Designing a Minibinder for PraB

The target is PraB, the protein activator of alkane oxidation from Pseudomonas.

Target sequence: MKSFKTLVSLSALVVCMGAASMANAYSFNPKVTGGTPFSGTGTLVAKSPTSNNLNVTCSLSVTGSIDAAGNASILTAATTGGGLCALPTITGLPWPVVPTGLSTVRVDNVGYNLPAVFPFPKSTCGLTSINGSFTPGASASLGFTNQALAGSCTITSLTITTSGATITITNP

Starting binder: MLKKIKKKLKEFFKKMSKKREEKIEKLLEKAYKKKELEVEEEELDGKEFLFLKVGGRPALVVPIDDEEEAAKTFVNFLKRVNN

Backbone model:
């Protein structure tokens, strides 16, 4: 009885994950042999234990690519700005960027760490999936609001505007 | 650099007692001999903070909404650096 329920749960999880992969037929363009690089800039507003749960506003730079099958990833990410913005170490890279609809996106494995800054403790944020909006175009953009991360961290607002490619999402 | 740090602290802690100021200056002078220290002010979420950098990295964040608590935090941190 317990083993049967456990097997059904594991099988259902596997089927759901497999079905999600097959049902998630949305993909990015362009689809070019050798891949399509892009870069992005934006603004990150985030809280953590290290900021005493106060919002810190940083500039963000990213690079990424879209492969020949239309799978996107963020490959590098860095914050700049004053104060605490120099401290984060970005973790979980590369971050898969998964289209979840024609105007929606999920970024997986999002994370970053901050060392302790007296009197506040270190922060280990993520790894967590975040969900947001997508606007296609030559300056395609991603937008995220109030995304909770593991480690008592919050992305209050994250915007990324891309360049280097015209990026769109294709229907299944 | 130490003179610049002392000036910045006096600008930030205007209501601090002379006794407390002297204590901070003594601790700061001792810490400055051991470590590269810099002071930077920043605004976070509409609140003003004083950052003390050690070796080029932020190591202390002092919120300046209560000068007595901020000065106490500064003293406690400098004691740790000196020990």
């Amino acid at each position: 009885m317990k083993s049967f329920k456990t097997l059904v749960s594991l099988s259902a999880l596997v089927v759901c994950m497999g079905a999600a992969s097959m049902a998630n037929a949305y993909s990015f363009n362009p689809k070019v042999t050798g891949g399509t690089p892009f870069s992005g800039t934006g603004t990150l507003v985030a809280k953590s234990p290290t900021s005493n749960n106060l919002n810190v506003t940083c500039s963000l730079s990213v690079t990424g690519s879209i492969d020949a099958a239309g799978n996107a990833s963020i490959l590098t990410a860095a914050t700049t700005g004053g104060g605490l913005c120099a401290l984060p170490t970005i973790t979980g890279l590369p971050w898969p960027v998964v289209p979840t609809g024609l105007s929606t996106v999920r970024v997986d494995n999002v994370g970053y760490n901050l060392p302790a800054v007296f009197p506040f403790p270190k922060s280990t944020c993520g790894l967590t999936s975040i969900n947001g909006s997508f606007t296609p175009g030559a300056s395609a953009s991603l937008g995220f609001t109030n995304q909770a991360l593991a480690g008592s961290c919050t992305i209050t607002s994250l915007t990324i505007t891309t360049s280097g490619a015209t990026i769109t999402i294709t229907n299944p | 650099m130490l003179k610049k740090i002392k000036k910045k602290l006096k600008e930030f802690f205007k209501k601090m007692s002379k006794k407390r100021e002297e204590k901070i200056e003594k601790l700061l002078e001792k810490a400055y001999k051991k470590k590269e220290l810099e002071v930077e002010e920043e605004e976070l979420d509409g609140k003003e903070f004083l950052f003390l950098k050690v070796g080029g990295r932020p190591a202390l964040v002092v919120p300046i909404d209560d000068e007595e608590e901020a000065a106490k935090t500064f003293v406690n941190f400098l004691k740790r650096v000196n020990n």

All structures and binding effects described here come from computation, and none has been observed in an experiment.

Trial 1. Q: Give a verdict on Thr73Val with Arg80Glu in the binder's third helix: is predicted binding tighter, looser or the same? A: Much tighter. Thr73 lay against target Phe118 and Pro119; Val73 keeps Phe118, and replacing a hydroxyl with a methyl may suit that nonpolar ring. Arg80 also touched Phe118, whereas Glu80 has no lasting contact. The binder shifts, loosening its third strand's hold on target Val117 and Phe118, while its first strand gains contacts with target Leu54, Gly83 and Leu84. Neither change can be credited alone. Both enter the reference, the best design so far.

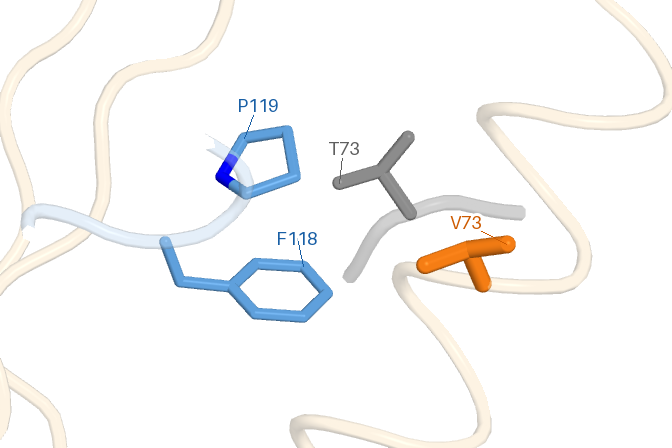
Thr73Val beside target Phe118 and Pro119, with the old side chain gray, the new one orange and target residues blue. The close-ups each come from a single predicted structure, whose polar contacts are dashed; the discussion ignores those that don't recur across predictions.

Trial 2. Q: Judge the variant with Phe51Leu and Ala59Arg, in the binder's second and third strands: does predicted binding drop? A: Yes, sharply. Phe51 covered target Gly83, Leu84 and Leu87, but the smaller leucine reaches only Gly83. Position 59 trades packing against target Phe118 for a backbone hydrogen bond to it. As the binder moves, its third strand gains contacts, but hydrogen bonds to target Gly83 and Asn55 are lost. The gains apparently fail to cover the losses.

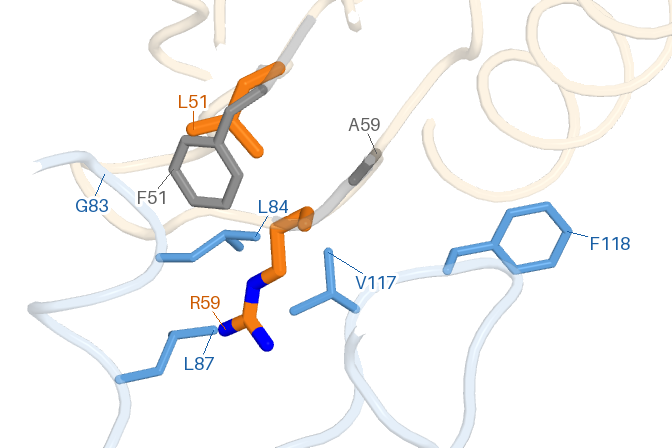
Phe51Leu and Ala59Arg with target Gly83, Leu84, Leu87, Val117 and Phe118.

Trial 3. Q: Does Tyr32Ser, in the binder's second helix, impair predicted binding? A: Yes, it does. Neither side chain has a stable contact with the target. Elsewhere, binder Glu42 leaves target Leu84 and binder Ala59 leaves target Phe118, although binder Val73 picks up target Pro119. Any effect is probably indirect, perhaps because the tyrosine ring supports the binder's own fold.

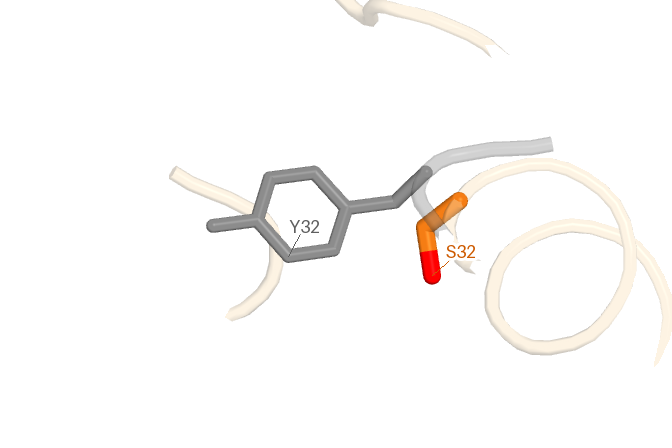
Tyr32Ser, with the old binder laid onto the new pose and no target residue close enough to draw.

Trial 4. Q: Does predicted binding survive Lys6Tyr, in the binder's first helix, intact? A: No, it weakens greatly, and the variant cannot be placed reliably on the target. Lys6 made no lasting target contact, so the contacts do not explain the loss.

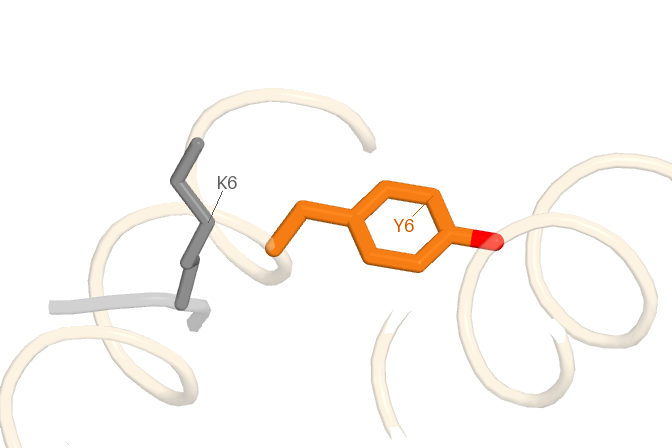
Lys6Tyr laid onto the earlier design's pose, with no target residue close enough to draw.

Trial 5. Q: With Phe51Tyr and the loop change Ile64Leu, is predicted binding tighter, looser or the same? A: Far looser, with no dependable binding position. Ile64 lay away from the target, while Phe51 rested on target Gly83, Leu84 and Leu87. Tyrosine's hydroxyl may be hard to accommodate on that nonpolar patch, though the two changes cannot be separated.

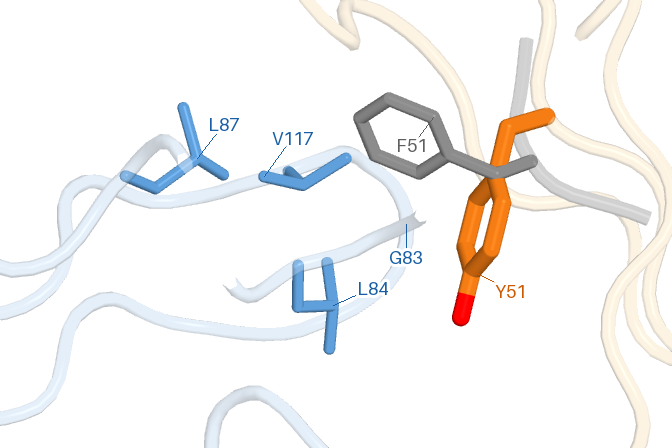
Phe51Tyr with target Gly83, Leu84, Leu87 and Val117.

Trial 6. Q: Judge Glu42Ala with Asp45Arg, in the binder's first strand and the loop after it: does predicted binding drop? A: Yes, steeply, and the arrangement of the complex becomes uncertain. Glu42 touched target Gly82 and Leu84 and hydrogen-bonded to the Gly83 backbone. Asp45 lay against target Leu54 and Asn55, hydrogen-bonding to the latter. Alanine has no polar side chain, and arginine replaces a short hydrogen-bond acceptor with a long donor, so either could be responsible.

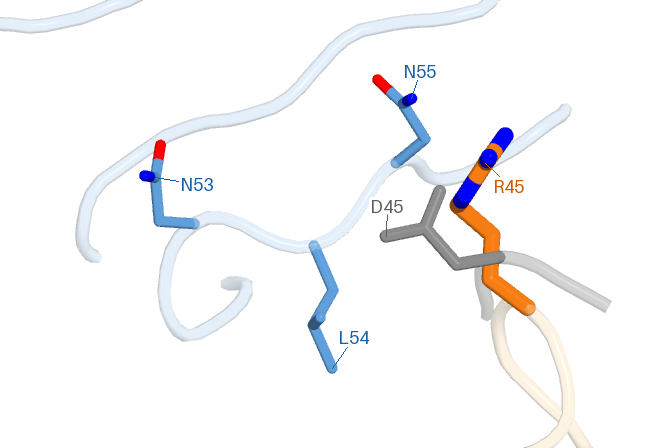
Asp45Arg with target Asn53, Leu54 and Asn55.

Trial 7. Q: Do Glu42Lys and Phe51Ile together impair predicted binding? A: Yes, severely, and no trustworthy complex emerges. Both original residues met the target loop around Gly83 and Leu84. Lysine cannot accept a hydrogen bond as glutamate can, and branched isoleucine may cover the patch less well than a flat ring. Their shares of the loss are unknown.

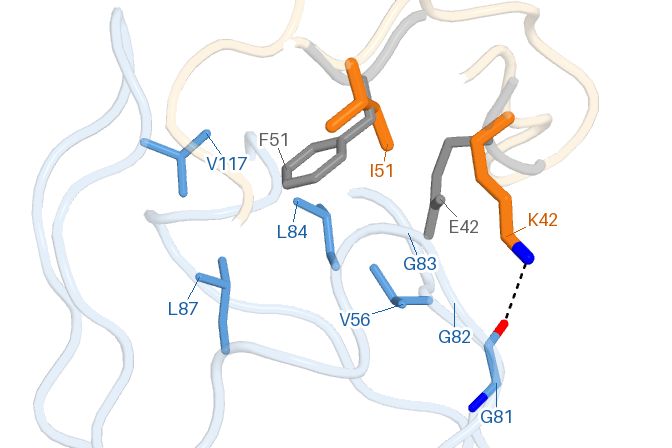
Glu42Lys and Phe51Ile with target residues including Gly82, Gly83, Leu84 and Leu87.

Trial 8. Q: Does predicted binding come through Leu2Ile, Phe51Asn and Val73Ile intact? A: No, it weakens a great deal. Position 2, in the first helix, stays clear of the target, and Ile73 adds target Pro119 to its Phe118 contact. Asn51 only grazes target Gly83 and Leu84 and misses Leu87. The binder shifts, gaining third-strand contacts while its Glu42 lets go. A small polar residue on a nonpolar patch is a plausible cause, though it is not tested alone.

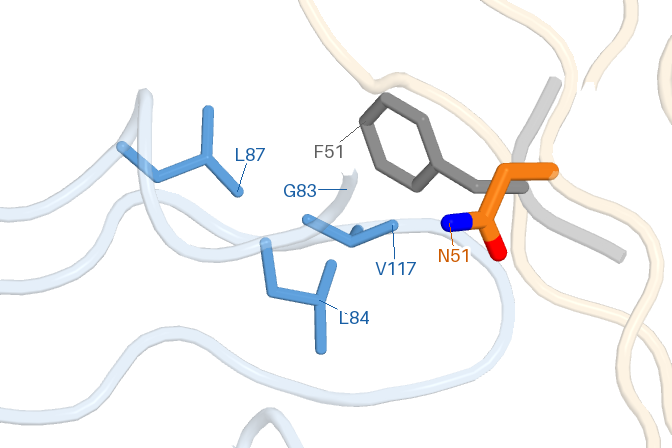
Phe51Asn with target Gly83, Leu84, Leu87 and Val117.

Trial 9. Q: Give a verdict on the strand changes Glu40Ile, Leu44Val and Ala59Leu: tighter, looser or the same predicted binding? A: Much looser. Ile40 loses glutamate's hydrogen bond to the target Gly83 backbone. Leu44 spanned target Leu54, Val56 and Leu84, whereas the shorter valine reaches only Leu54. Leu59 exchanges packing on target Phe118 for a backbone hydrogen bond, and binder Asp45 loses part of its bonding to target Asn55. Reduced reach at 44 may be one of several causes.

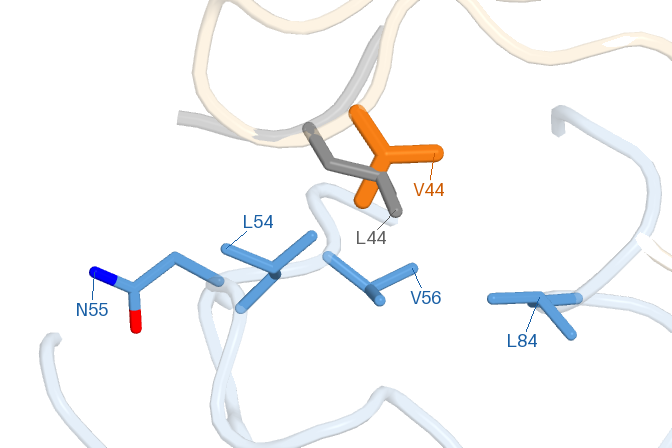
Leu44Val with target Leu54, Asn55, Val56 and Leu84.

Trial 10. Q: Judge the variant with Phe51Leu, Val61Leu and Asn76Lys: does predicted binding drop? A: No, it climbs. Leu51 again keeps only target Gly83, and the binder moves, with its Glu40 and Glu42 losing their hydrogen bonds to that residue. However, positions 61 and 76, previously without lasting contacts, now engage. In the third strand, Leu61 touches target Phe120 and bonds backbone to backbone with Phe118. In the third helix, Lys76 lies against Phe118, probably using its hydrocarbon stem.

Binder Ala59 also gains a backbone bond to Phe118, binder Leu60 settles against it, and binder Val73 reaches target Pro119. Enclosing this aromatic loop more fully may offset the losses, which would explain why Leu51 fares better here than in trial 2. All three changes join the reference as a set.

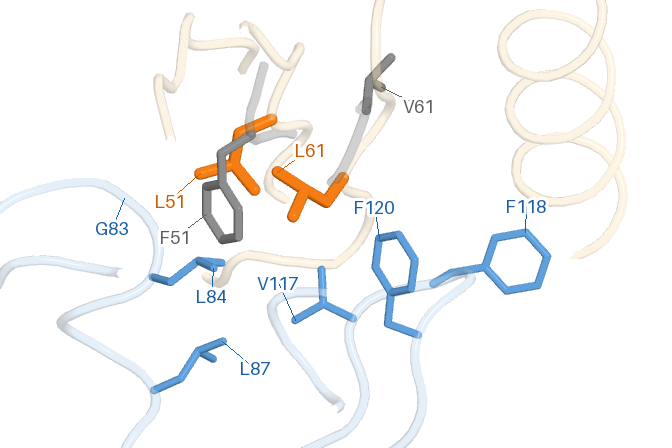
Phe51Leu and Val61Leu with target residues including Gly83, Leu84, Phe118 and Phe120.

Trial 11. Q: Does Glu42Phe impair predicted binding? A: Yes, heavily. In this reference Glu42 only brushes target Gly83 and Leu84, while Phe42 rests against Leu84. The added contact does not explain the loss; perhaps this fairly exposed position prefers an acidic side chain.

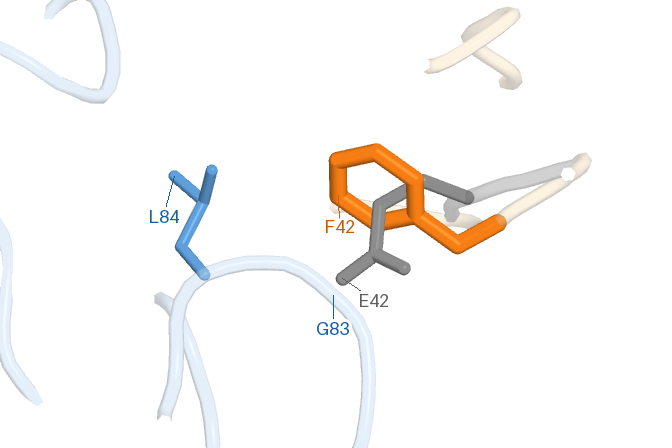
Glu42Phe with target Gly83 and Leu84.

Trial 12. Q: Does predicted binding survive Phe49Trp, Leu51Arg and Leu61Lys intact? A: No, it falls a long way, leaving no reliable placement. Phe49, in the second strand, touched target Leu54; Leu51 touched target Gly83; and Leu61 met target Phe118 and Phe120. Putting charges on these nonpolar surfaces is probably costly, and the bulkier tryptophan may add crowding.

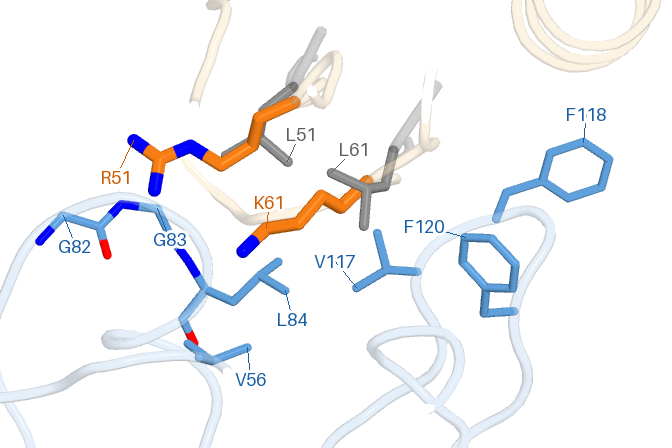
Leu61Lys and Leu51Arg laid onto the earlier design's pose, with target residues including Gly83, Leu84, Phe118 and Phe120.

Trial 13. Q: With Ala59Arg alone, is predicted binding tighter, looser or the same? A: About the same. Both residues hydrogen-bond to target Phe118 through the backbone, which requires no particular side chain. The reference keeps Ala59.

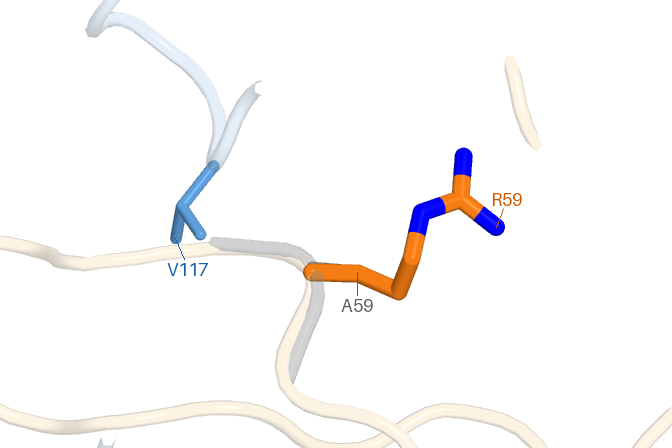
Ala59Arg beside target Val117.

Trial 14. Q: Judge Glu40Ala, Ala59Ser and Leu61Tyr together: does predicted binding drop? A: Yes, by a wide margin. Ala40 gives up a faint contact with target Gly83, and Ser59 preserves the backbone bond to target Phe118. Tyr61 keeps leucine's contacts and adds target Leu84 and Val117, while binder Glu42 regains its bond to Gly83. The contacts do not account for the result, although a large, polar-tipped ring may fit poorly here.

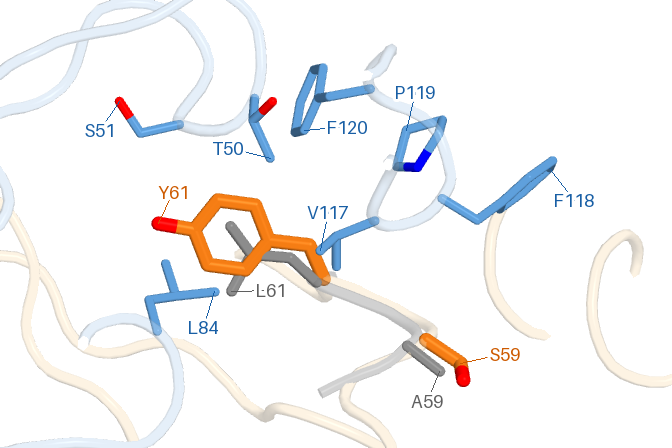
Leu61Tyr and Ala59Ser with target residues including Leu84, Val117, Phe118 and Phe120.

Trial 15. Q: Do Asp45Asn, Phe49His and Pro58Val impair predicted binding? A: Yes, greatly. Asn45 still touches target Leu54 but loses aspartate's hydrogen bonding to target Asn55. His49, more polar than phenylalanine, only skims Leu54. In the third strand, Val58 keeps proline's contact with target Leu87 and adds Val117. Despite other gains at target Gly83 and Leu84, the weaker hold on Leu54 and Asn55 may dominate.

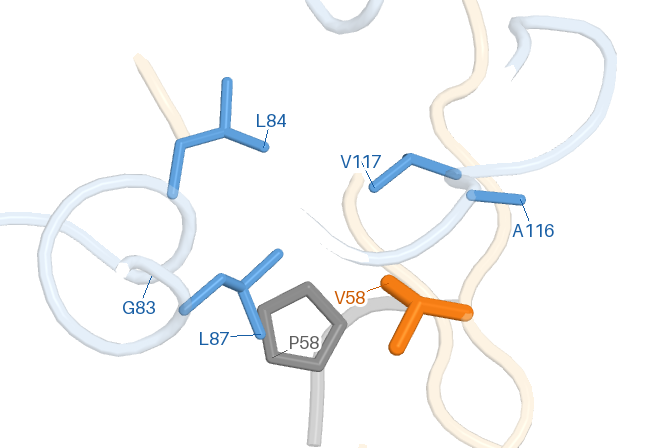
Pro58Val with target Gly83, Leu84, Leu87, Ala116 and Val117.

Trial 16. Q: Does predicted binding survive Glu48Lys, in the second strand, intact? A: Yes, essentially intact. Neither residue holds a contact with the target, which may be why the charge reversal is tolerated. A new contact between binder Arg57 and target Pro115 brings no clear benefit, and the reference keeps Glu48.

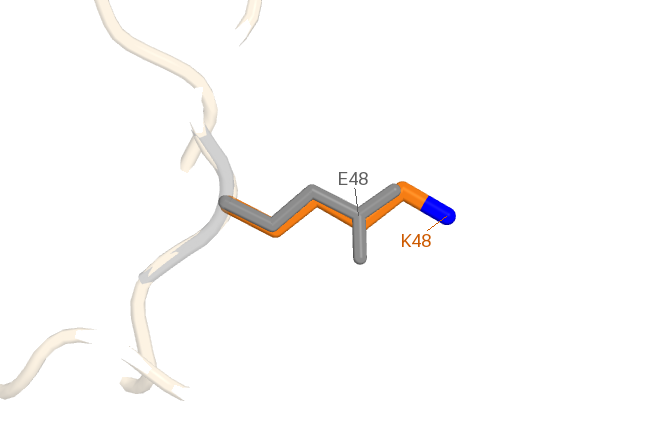
Glu48Lys, with no target residue close enough to draw.

Trial 17. Q: Give a verdict on Ile64Arg: is predicted binding tighter, looser or the same? A: Tighter. This loop position has no lasting target contact before or after, so the interface offers no explanation. A charged side chain may simply suit a loop facing water. Arg64 enters the reference.

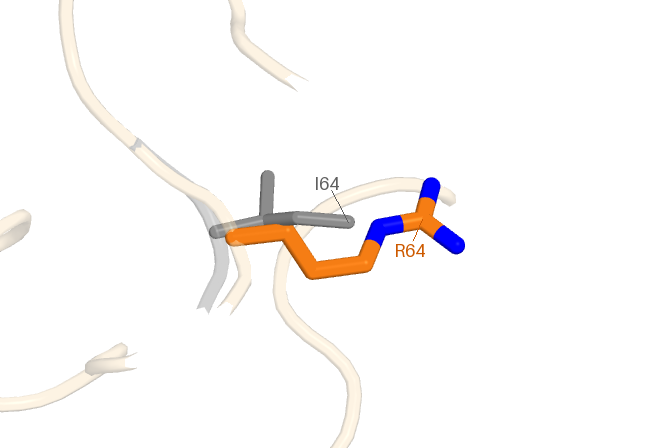
Ile64Arg, with no target residue close enough to draw.

Trial 18. Q: Judge Ala59Arg on this new reference: does predicted binding drop? A: No, it holds about steady. The backbone bond to target Phe118 persists, again suggesting that arginine's side chain adds little. Ala59 stays.

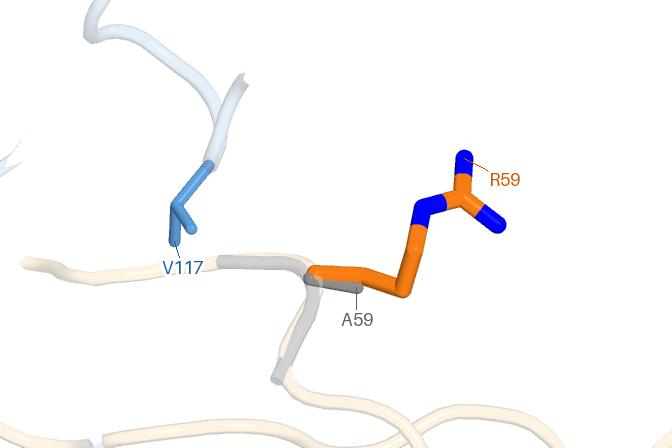
Ala59Arg beside target Val117.

The best design overall is the reference from trial 17, carrying Phe51Leu, Val61Leu, Ile64Arg, Thr73Val, Asn76Lys and Arg80Glu. It is predicted to bind far better than the starting binder, and its interface is modelled with confidence.

Final binder: MLKKIKKKLKEFFKKMSKKREEKIEKLLEKAYKKKELEVEEEELDGKEFLLLKVGGRPALLVPRDDEEEAAKVFVKFLKEVNN

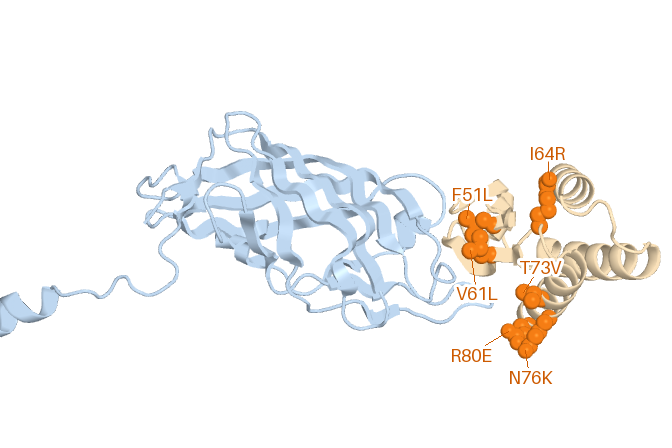
The whole final complex, with the target pale blue, the binder pale orange and side chains that differ from the start as orange spheres.

What does PraB want from a binder? The predictions favor enclosing its Phe118, Pro119 and Phe120 loop. Binder positions 59 and 61 supply backbone hydrogen bonds, with alanine or arginine acceptable at 59 and leucine at 61 reaching target Phe120. Binder Leu60, Val73, Lys76 and Phe77 surround target Phe118 with hydrocarbon surface.

They also favor holding target Leu54, Asn55 and Val56, using a nonpolar residue with leucine's reach at binder position 44, aspartate at 45 for hydrogen bonding and phenylalanine at 49. Between these sites, binder Pro58 meets target Leu87, and position 51 covers target Gly83 with phenylalanine or, alongside Leu61 and Lys76, leucine. Arginine is favored at 64, away from the interface.

The predictions argue against polar or charged side chains at binder positions 51 and 61, shortening Leu44, and giving up the acids at 40, 42 and 45, although most of that evidence comes from combined changes. They also caution against Tyr32Ser and Lys6Tyr, which lie away from the target, and against adding bulk merely to gain contacts, as with Glu42Phe.